# Designing a minibinder against ribosome-binding factor A

The target is ribosome-binding factor A from Gammaproteobacteria, a protein that helps the small ribosomal subunit mature.

Target sequence: MAFREFTRSDRMSAQILRIVAVVVREEFEYDKELKHVAISDVDVSKDLSIATVYFNTLFPEYHQQALEVLKENAPFIRSIVAKKIRARRVPELRFVYDSSLERGANLEALISKARDSDPGLAEEE

The site spans part of its β-sheet, nearby loops and the helical stretch toward its C-terminus. The binder is a helical protein of 69 residues.

Starting binder: SIIDRMVDLYEGIDKFSYDTQMIRARALKELAKDAIASGKYSEESTQAFIAFRQVAKLKLLELELRASQ

Backbone model:
């Protein structure tokens, strides 16, 4: 059996990501701010006290409104997470807008840095 | 290279058919996820992979919304 490194926070991060993505799509289907939101990642702290939920939107100019709706509904979303993961401790949800993808120049800069930092791996494949 | 494969999947994606965009976006998401999980790349490379995974997720959302209309 192949071993994979996991932590409890990594496993919980994946579970929360799936649950929150579904909740946002289904419970907020008619919300004009949230229907364009994609949950991009979840990072649960090592002590399992906080889950940082990163999101993007198809329309960046609406991100602040989406953030406000997510913040207002964080306790409701957390209650659904708590019911579904059956963990002894359910982290508090903090929503963070990820603006790194709003501009193509930002993505190009990340690609360039990647090529410079791993030139043997980036170039030889 | 792995970063060049991600660039190839993403570049010009809007010019393909719906089905091809879906296939390419899913492939990009999985390639980036696997590269991040491998742990064998620099912090700078991993930041690019995280960005590509996020872009792929947004493309998939866009395509799902188009299909639902």
């Amino acid at each position: 059996m192949a071993f994979r490194e996991f932590t409890r926070s990594d496993r919980m991060s994946a579970q929360i990501l799936r649950i929150v993505a579904v909740v946002v799509r289904e419970e907020f289907e008619y919300d004009k701010e949230l229907k364009h939101v994609a949950i991009s990642d979840v990072d649960v702290s090592k002590d399992l006290s906080i889950a940082t939920v990163y999101f993007n939107t198809l329309f960046p100019e609406y991100h602040q409104q989406a953030l406000e709706v997510l913040k207002e509904n964080a306790p409701f979303i957390r209650s659904i997470v708590a019911k579904k993961i059956r963990a002894r401790r359910v982290p508090e949800l903090r929503f963070v807008y990820d603006s790194s993808l709003e501009r193509g120049a930002n993505l190009e800069a990340l690609i360039s840095k990647a090529r410079d930092s791993d030139p043997g791996l980036a170039e030889e494949e | 290279s792995i970063i060049d494969r991600m660039v190839d999947l993403y570049e010009g994606i809007d010019k393909f058919s719906y089905d091809t965009q879906m296939i390419r976006a899913r492939a990009l998401k999985e390639l980036a996820k696997d590269a991040i999980a491998s742990g064998k790349y620099s912090e700078e490379s991993t930041q690019a992979f995280i960005a590509f995974r996020q872009v792929a997720k947004l493309k998939l959302l866009e395509l799902e919304l188009r299909a639902s209309q």

Every structure and binding outcome here comes from computational prediction, and none has been measured. Each mutant is made from, and compared with, the template, meaning the best design so far. Residues belong to the binder unless marked as the target's.

## 1. S1Q+E44W

With S1Q+E44W, predicted affinity is essentially unchanged. At the N-terminus, S1 rests against target A122, whereas Q1 only grazes target L121 and A122. In helix 3, the tryptophan keeps E44's contact with target K113 and trades target S117 for R103. The starting design remains the template.

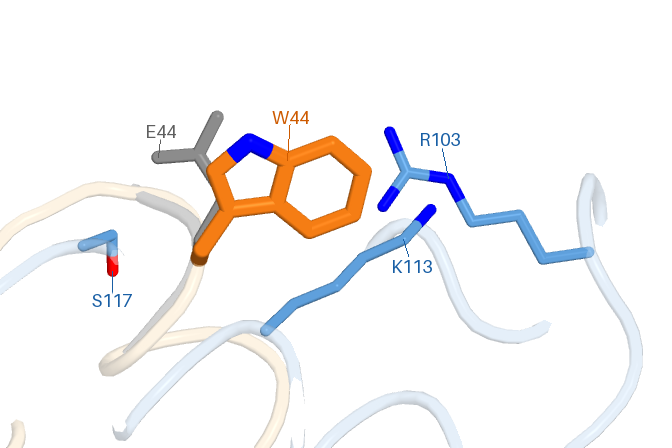
E44W near target R103, K113 and S117, with the old binder overlaid on the new pose (old side chain gray, new one orange, target residues blue). Here and below, any dashes link polar atoms that lie close in one sampled model; some don't hold up in repeat predictions, and the text doesn't count them.

## 2. E44W+F52D

E44W+F52D sharply decreases predicted affinity, and the binder can no longer be placed reliably. In the template, F52 of helix 3 lies against target L107 and I111. Since W44 is tolerated in mutant 1, the likely culprit is D52, which offers a charge to a greasy patch.

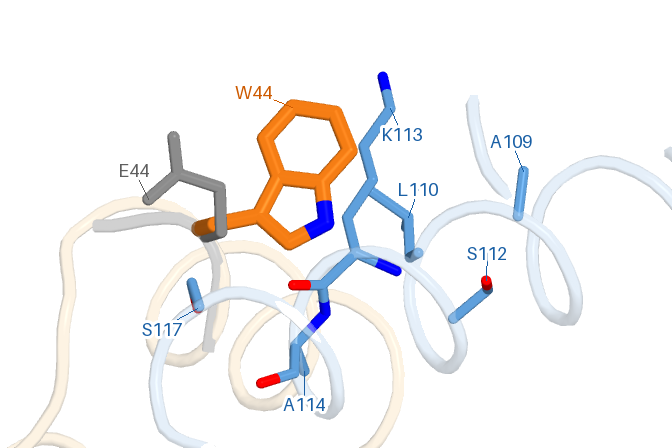
E44W overlaid on the template's pose, near target L110, K113, A114 and S117.

## 3. I3L+V55L

Predicted affinity increases with I3L+V55L. In helix 1, residue 3 moves from target I111 to R115 and L121. In helix 3, V55 hardly reaches target L101, but the longer leucine meets both L101 and L107 of the target. Better hydrophobic coverage may outweigh the lost hydrogen bond from S42 to target S117, though neither edit is tested alone. This becomes the template.

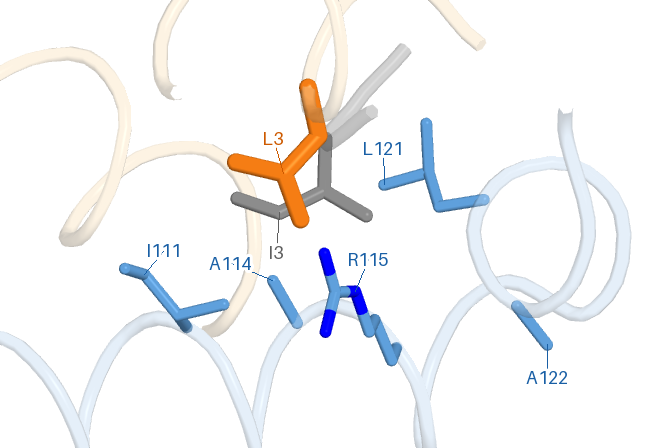
I3L among target I111, A114, R115, L121 and A122.

## 4. Y10T+Q54N

Y10T+Q54N leaves predicted affinity about level. Y10 only brushes target L107, so threonine's lack of contact probably costs little. Shortening Q54 gives up hydrogen bonds to target N56 and the backbone of target A38, leaving contact with target L101. L55 also loses its packing, while R53 gains a hydrogen bond to the backbone of target S40. The template stays.

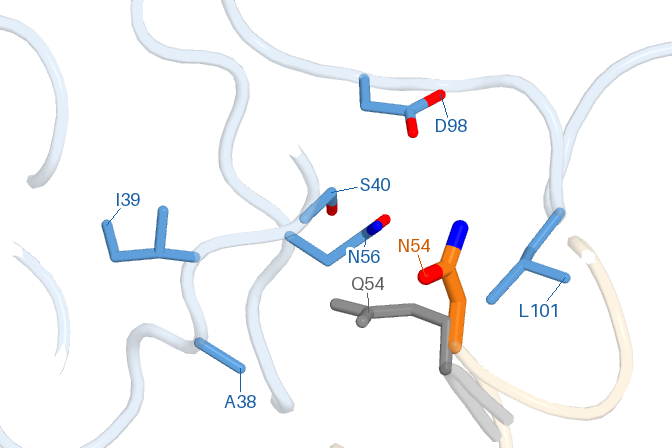
Q54N beside target A38, S40, N56, D98 and L101.

## 5. A48V+F52R

A48V+F52R brings a large decrease in predicted affinity, with no trustworthy bound structure. The template's A48 sits against target L110, one helical turn from F52. Valine may crowd that spot, but this is also another charged replacement for F52, suggesting that target L107 and I111 need a nonpolar partner.

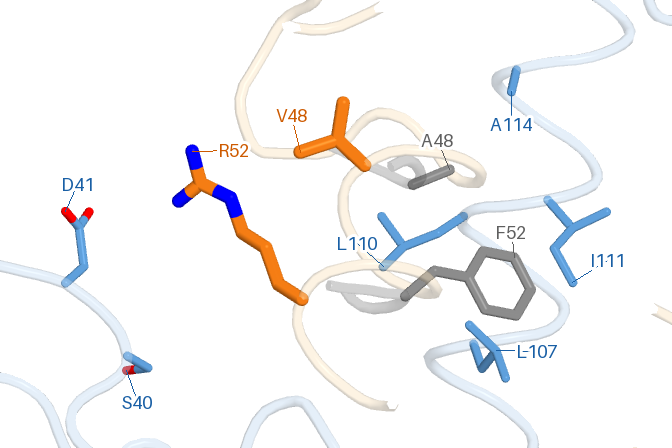
F52R and A48V overlaid on the template's pose, near target L107, L110, I111 and A114.

## 6. L58F+L61M+E62K

Predicted affinity decreases for L58F+L61M+E62K. In the template, this part of helix 3 covers the target's sheet and adjoining residues: L58 meets target A38, N56 and L58, L61 meets target H36, V37 and L58, and E62 also touches target L58. None of the replacements holds a contact, and the binder repositions, bringing K33 to target D43. The original side chains probably fit this surface better, but the edits cannot be separated.

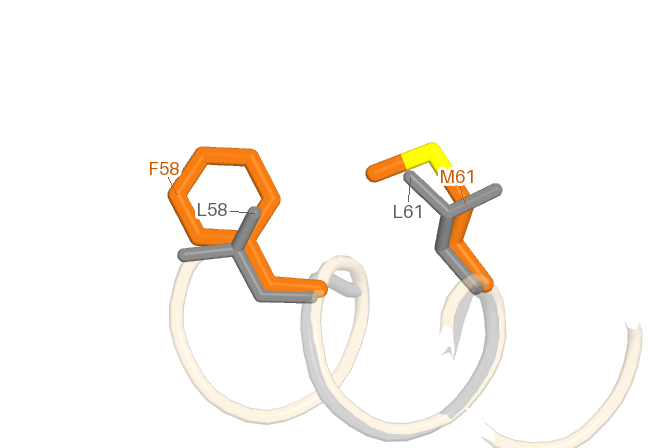
L61M and L58F, with the old binder overlaid on the new pose and no target residue near enough to draw.

## 7. S45G+L61V

With S45G+L61V, predicted affinity holds roughly steady. Glycine removes the hydroxyl through which S45 hydrogen-bonds to target D118 and the backbone of target A114, and V61 loses touch with the target. The binder settles differently, with I36 against target Y54 and A37 hydrogen-bonded to target R94. These new contacts may compensate, so the result does not show that the old ones are dispensable. Neither edit is kept.

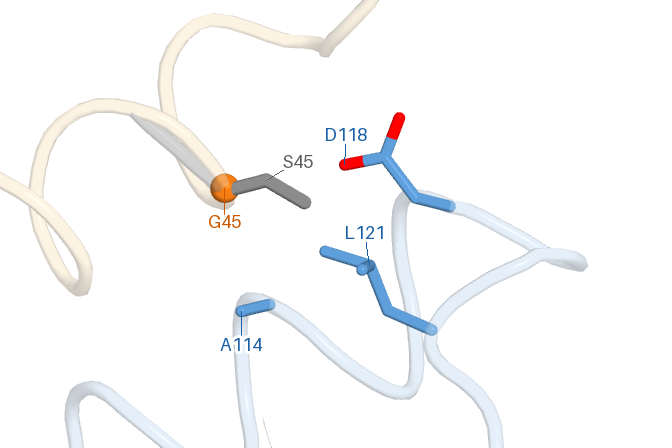
S45G near target A114, D118 and L121, with the old binder overlaid on the new pose.

## 8. L3M+S45L

L3M+S45L decreases predicted affinity. M3 contacts target I111 in place of R115 and L121. L45 still touches target A114 but cannot make serine's hydrogen bonds. S1 and Y41 also come away from target L121, so a looser hold on the target's tail is a plausible cause.

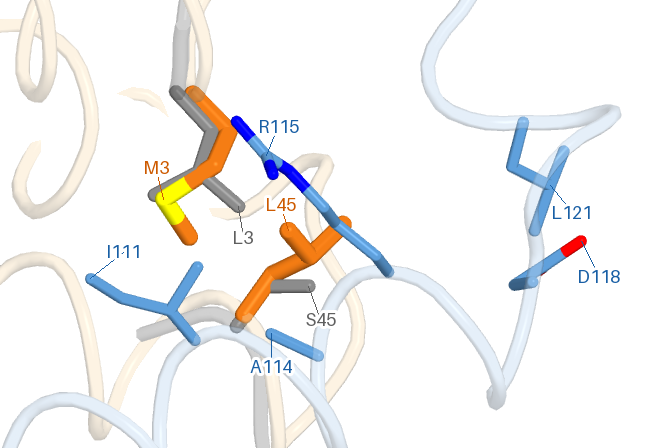
L3M and S45L near target I111, A114, R115, D118 and L121.

## 9. S1N+Q54N

For S1N+Q54N, predicted affinity increases. N1 keeps serine's contact with target L121, hydrogen-bonds to that residue's backbone, and uses its own backbone to bond with target E124. N54 exchanges glutamine's contacts for a hydrogen bond to target D98, and R53 again reaches the backbone of target S40. Q54N gives no net gain in mutant 4, which hints at N1, though Y10T clouds that comparison. Both edits enter the template.

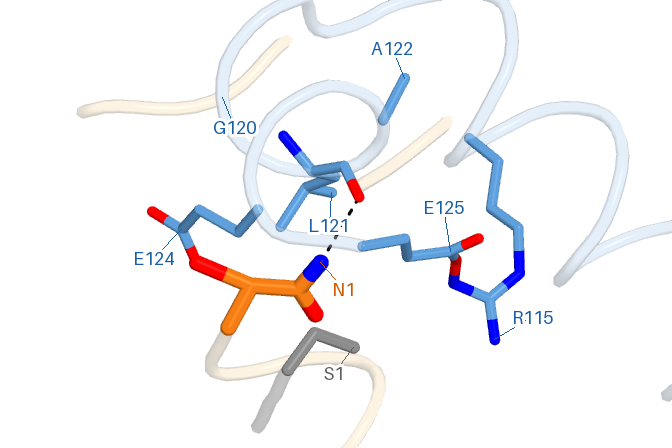
S1N beside target G120, L121, A122 and E124.

## 10. Y10H+I50K+L65Y

Y10H+I50K+L65Y increases predicted affinity. H10 touches target L107 more lightly than tyrosine does. I50 has no lasting partner, whereas K50 forms a salt bridge with target D41. Near the end of helix 3, the glancing contacts of L65 give way to a tyrosine ring lying against target H36, L58 and F59. The charge pair and the broader aromatic surface could both help, and all three edits carry forward.

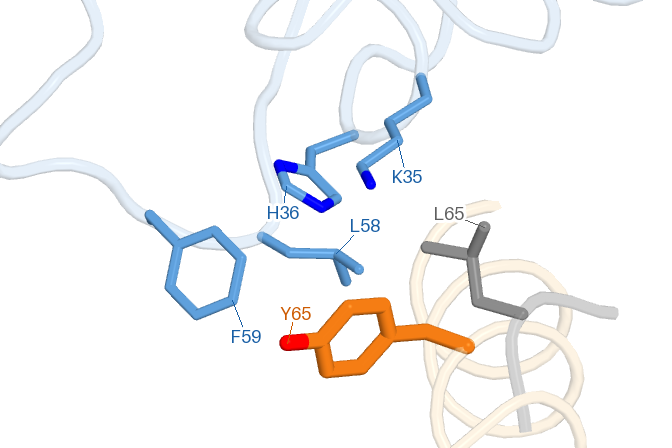
L65Y next to target K35, H36, L58 and F59.

## 11. K40E+L61I

Predicted affinity hardly moves with K40E+L61I. Loop residue 40 only skims target D118 with either charge. I61 loses target V37 but retains target H36, A38 and L58, so isoleucine seems a fair substitute for leucine. The template is unchanged.

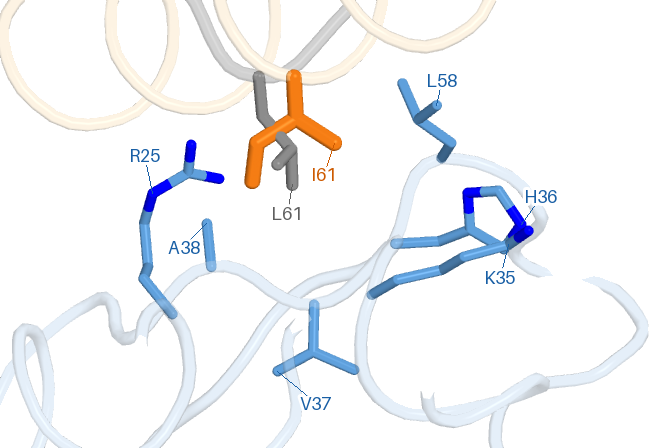
L61I against target H36, V37, A38 and L58.

## 12. N1P+L3E

N1P+L3E causes a steep decrease in predicted affinity. Proline lacks the side-chain amide that bonds N1 to the backbone of target L121 and A122, and it makes no lasting contact. E3 stays against target R115 but leaves target L121, as does F49. Any attraction to the arginine apparently cannot make up for releasing that leucine.

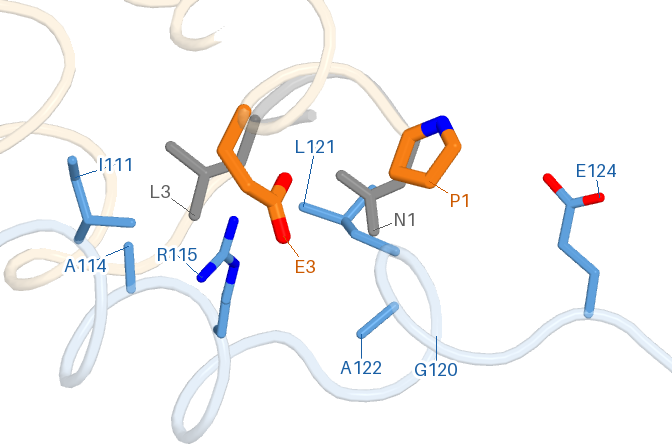
N1P and L3E near target R115, L121, A122 and E124.

## 13. L58E+L61D

With L58E+L61D, predicted affinity decreases greatly. Both leucines cover the surface around target L58, and neither acid stays in contact. The binder moves, losing the salt bridge from K50 to target D41 and the bond from R53 to target S40. Burying carboxylates against this partly hydrophobic surface is probably too costly.

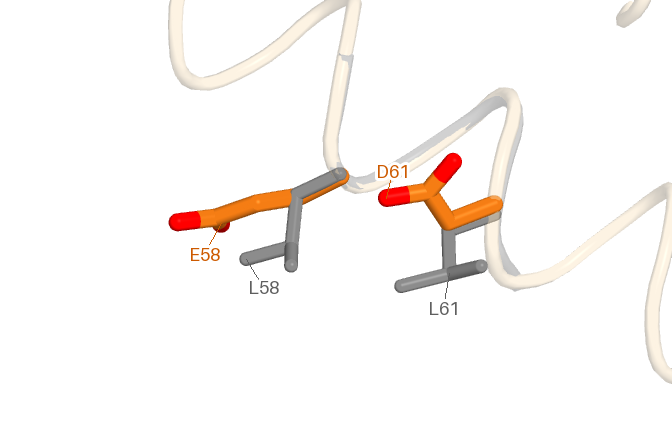
L61D and L58E, with the old binder overlaid on the new pose and no target residue within drawing range.

## 14. G39E+S42N

G39E+S42N makes little difference to predicted affinity. In the loop before helix 3, G39 grazes target R4, and E39 finds no stable partner. N42 keeps its backbone bond to target D118, while its side chain switches from bonding with that aspartate to bonding with target S117. This looks like an even trade, and the template stays.

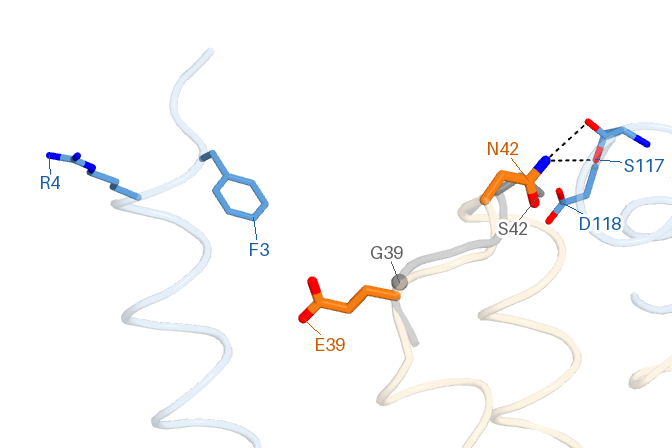
S42N and G39E near target F3, R4, S117 and D118.

## 15. G39Q+Q47R

Predicted affinity increases with G39Q+Q47R. Q39 reaches target F6, giving the loop a contact near the target's N-terminus that glycine lacks. Residue 47 only brushes target L110 before and after. The visible change is at 39, although R47 may contribute too. This mutant becomes the template.

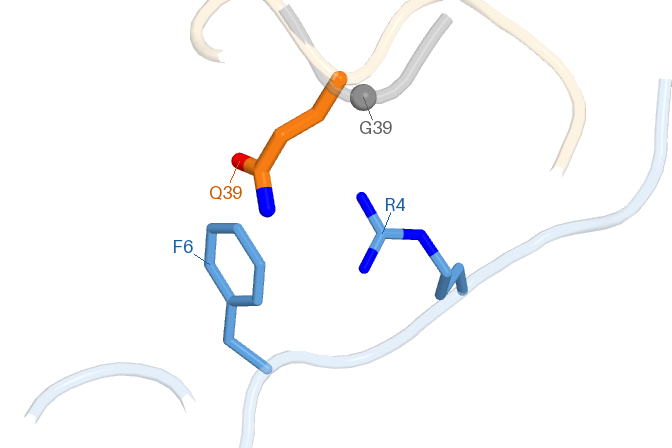
G39Q beside target R4 and F6.

## 16. N1Y+I2H

N1Y+I2H decreases predicted affinity by a wide margin. Y1 makes only a backbone-to-backbone bond with target L121, in place of asparagine's side-chain bonds and packing. H2 loses isoleucine's faint contact with the same residue, and D4 ends up near the like-charged target E123. As in mutant 12, a weaker grip on the tail may be responsible.

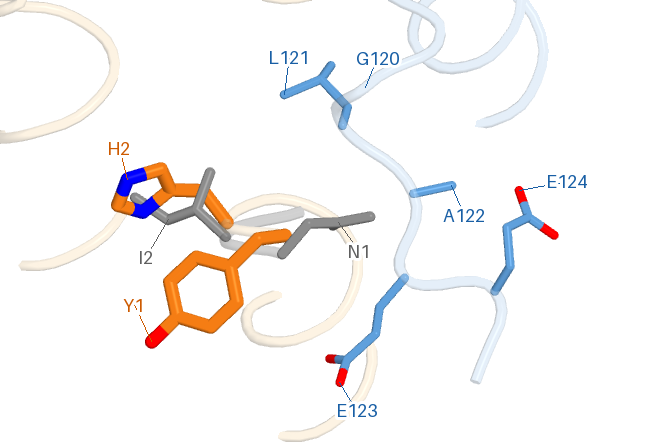
N1Y and I2H along target G120, L121, A122, E123 and E124.

## 17. E44D+L58W

For E44D+L58W, the decrease in predicted affinity is large. Yet D44 keeps target K113 and S117 and adds a hydrogen bond to the serine, while W58 retains target N56, T57 and L58. L61 does lose target V37. Tryptophan's bulk may strain the fit, but the contacts do not explain a drop this big.

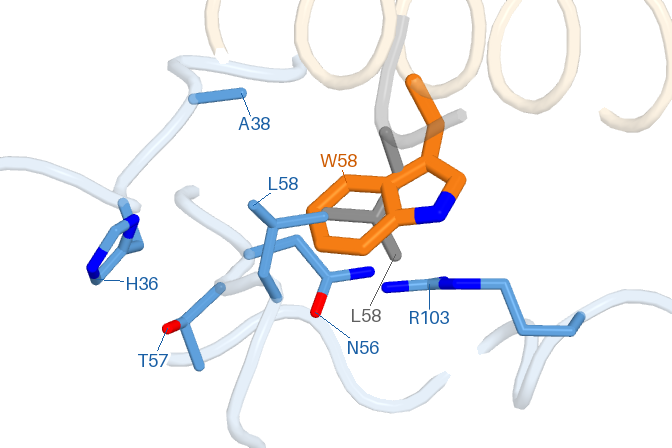
L58W among target H36, A38, N56, T57 and L58.

## 18. D4N+Y65F

D4N+Y65F leaves predicted affinity much the same. N4 replaces the salt bridge to target R115 with a hydrogen bond, removes a like-charge pairing with target E124, and bonds to the backbone of target E123. These changes may cancel. F65 keeps tyrosine's partners, target H36, L58 and F59, suggesting that the ring matters more than the hydroxyl. Neither edit is adopted.

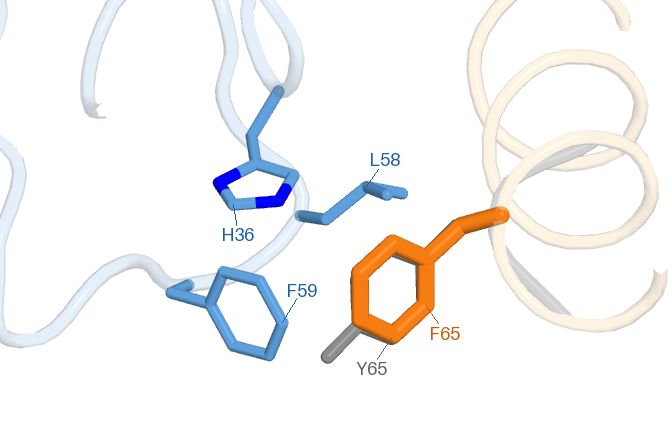
Y65F against target H36, L58 and F59.

## The final design

The best design is mutant 15, which differs from the start by S1N+I3L+Y10H+G39Q+Q47R+I50K+Q54N+V55L+L65Y. Its predicted affinity is far higher than the starting binder's, and its interface is modelled with confidence.

Final binder: NILDRMVDLHEGIDKFSYDTQMIRARALKELAKDAIASQKYSEESTRAFKAFRNLAKLKLLELEYRASQ

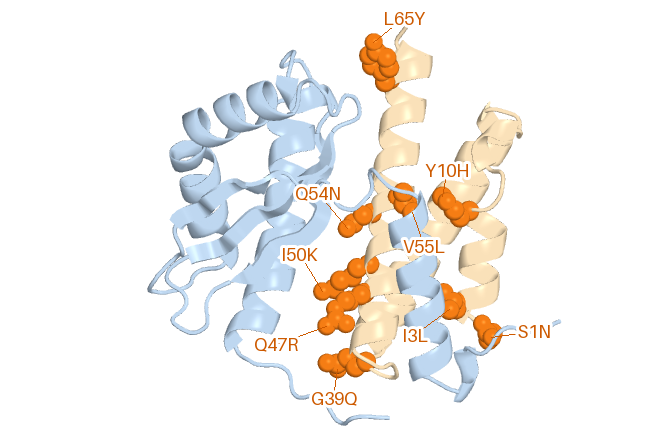
The final complex, with the target pale blue, the binder pale orange and side chains that differ from the start shown as orange spheres.

## What this target wants from a binder

Since the edits come in combinations, preferences at single positions are inferences. The predictions favor nonpolar coverage of target L101, L107, L110 and I111, supplied by V7, A48, F52 and L55. Around target H36, L58 and F59, they favor leucine at 58, leucine or isoleucine at 61, and tyrosine or phenylalanine at 65.

At the target's tail, they favor N1 bonding to the backbone and L3 covering target L121, with small polar side chains at 42 and 45 near target D118. Lysine at 50 complements target D41, R53 and N54 bond to the backbone of target S40, and glutamine at 39 reaches target F6.

The predictions argue against charges at 52, acids at 58 and 61, and combinations that replace N1 with proline or tyrosine or pull residue 3 off target L121. Aromatics at 58 and leucine at 45 also appear only in mutants with lower predicted affinity.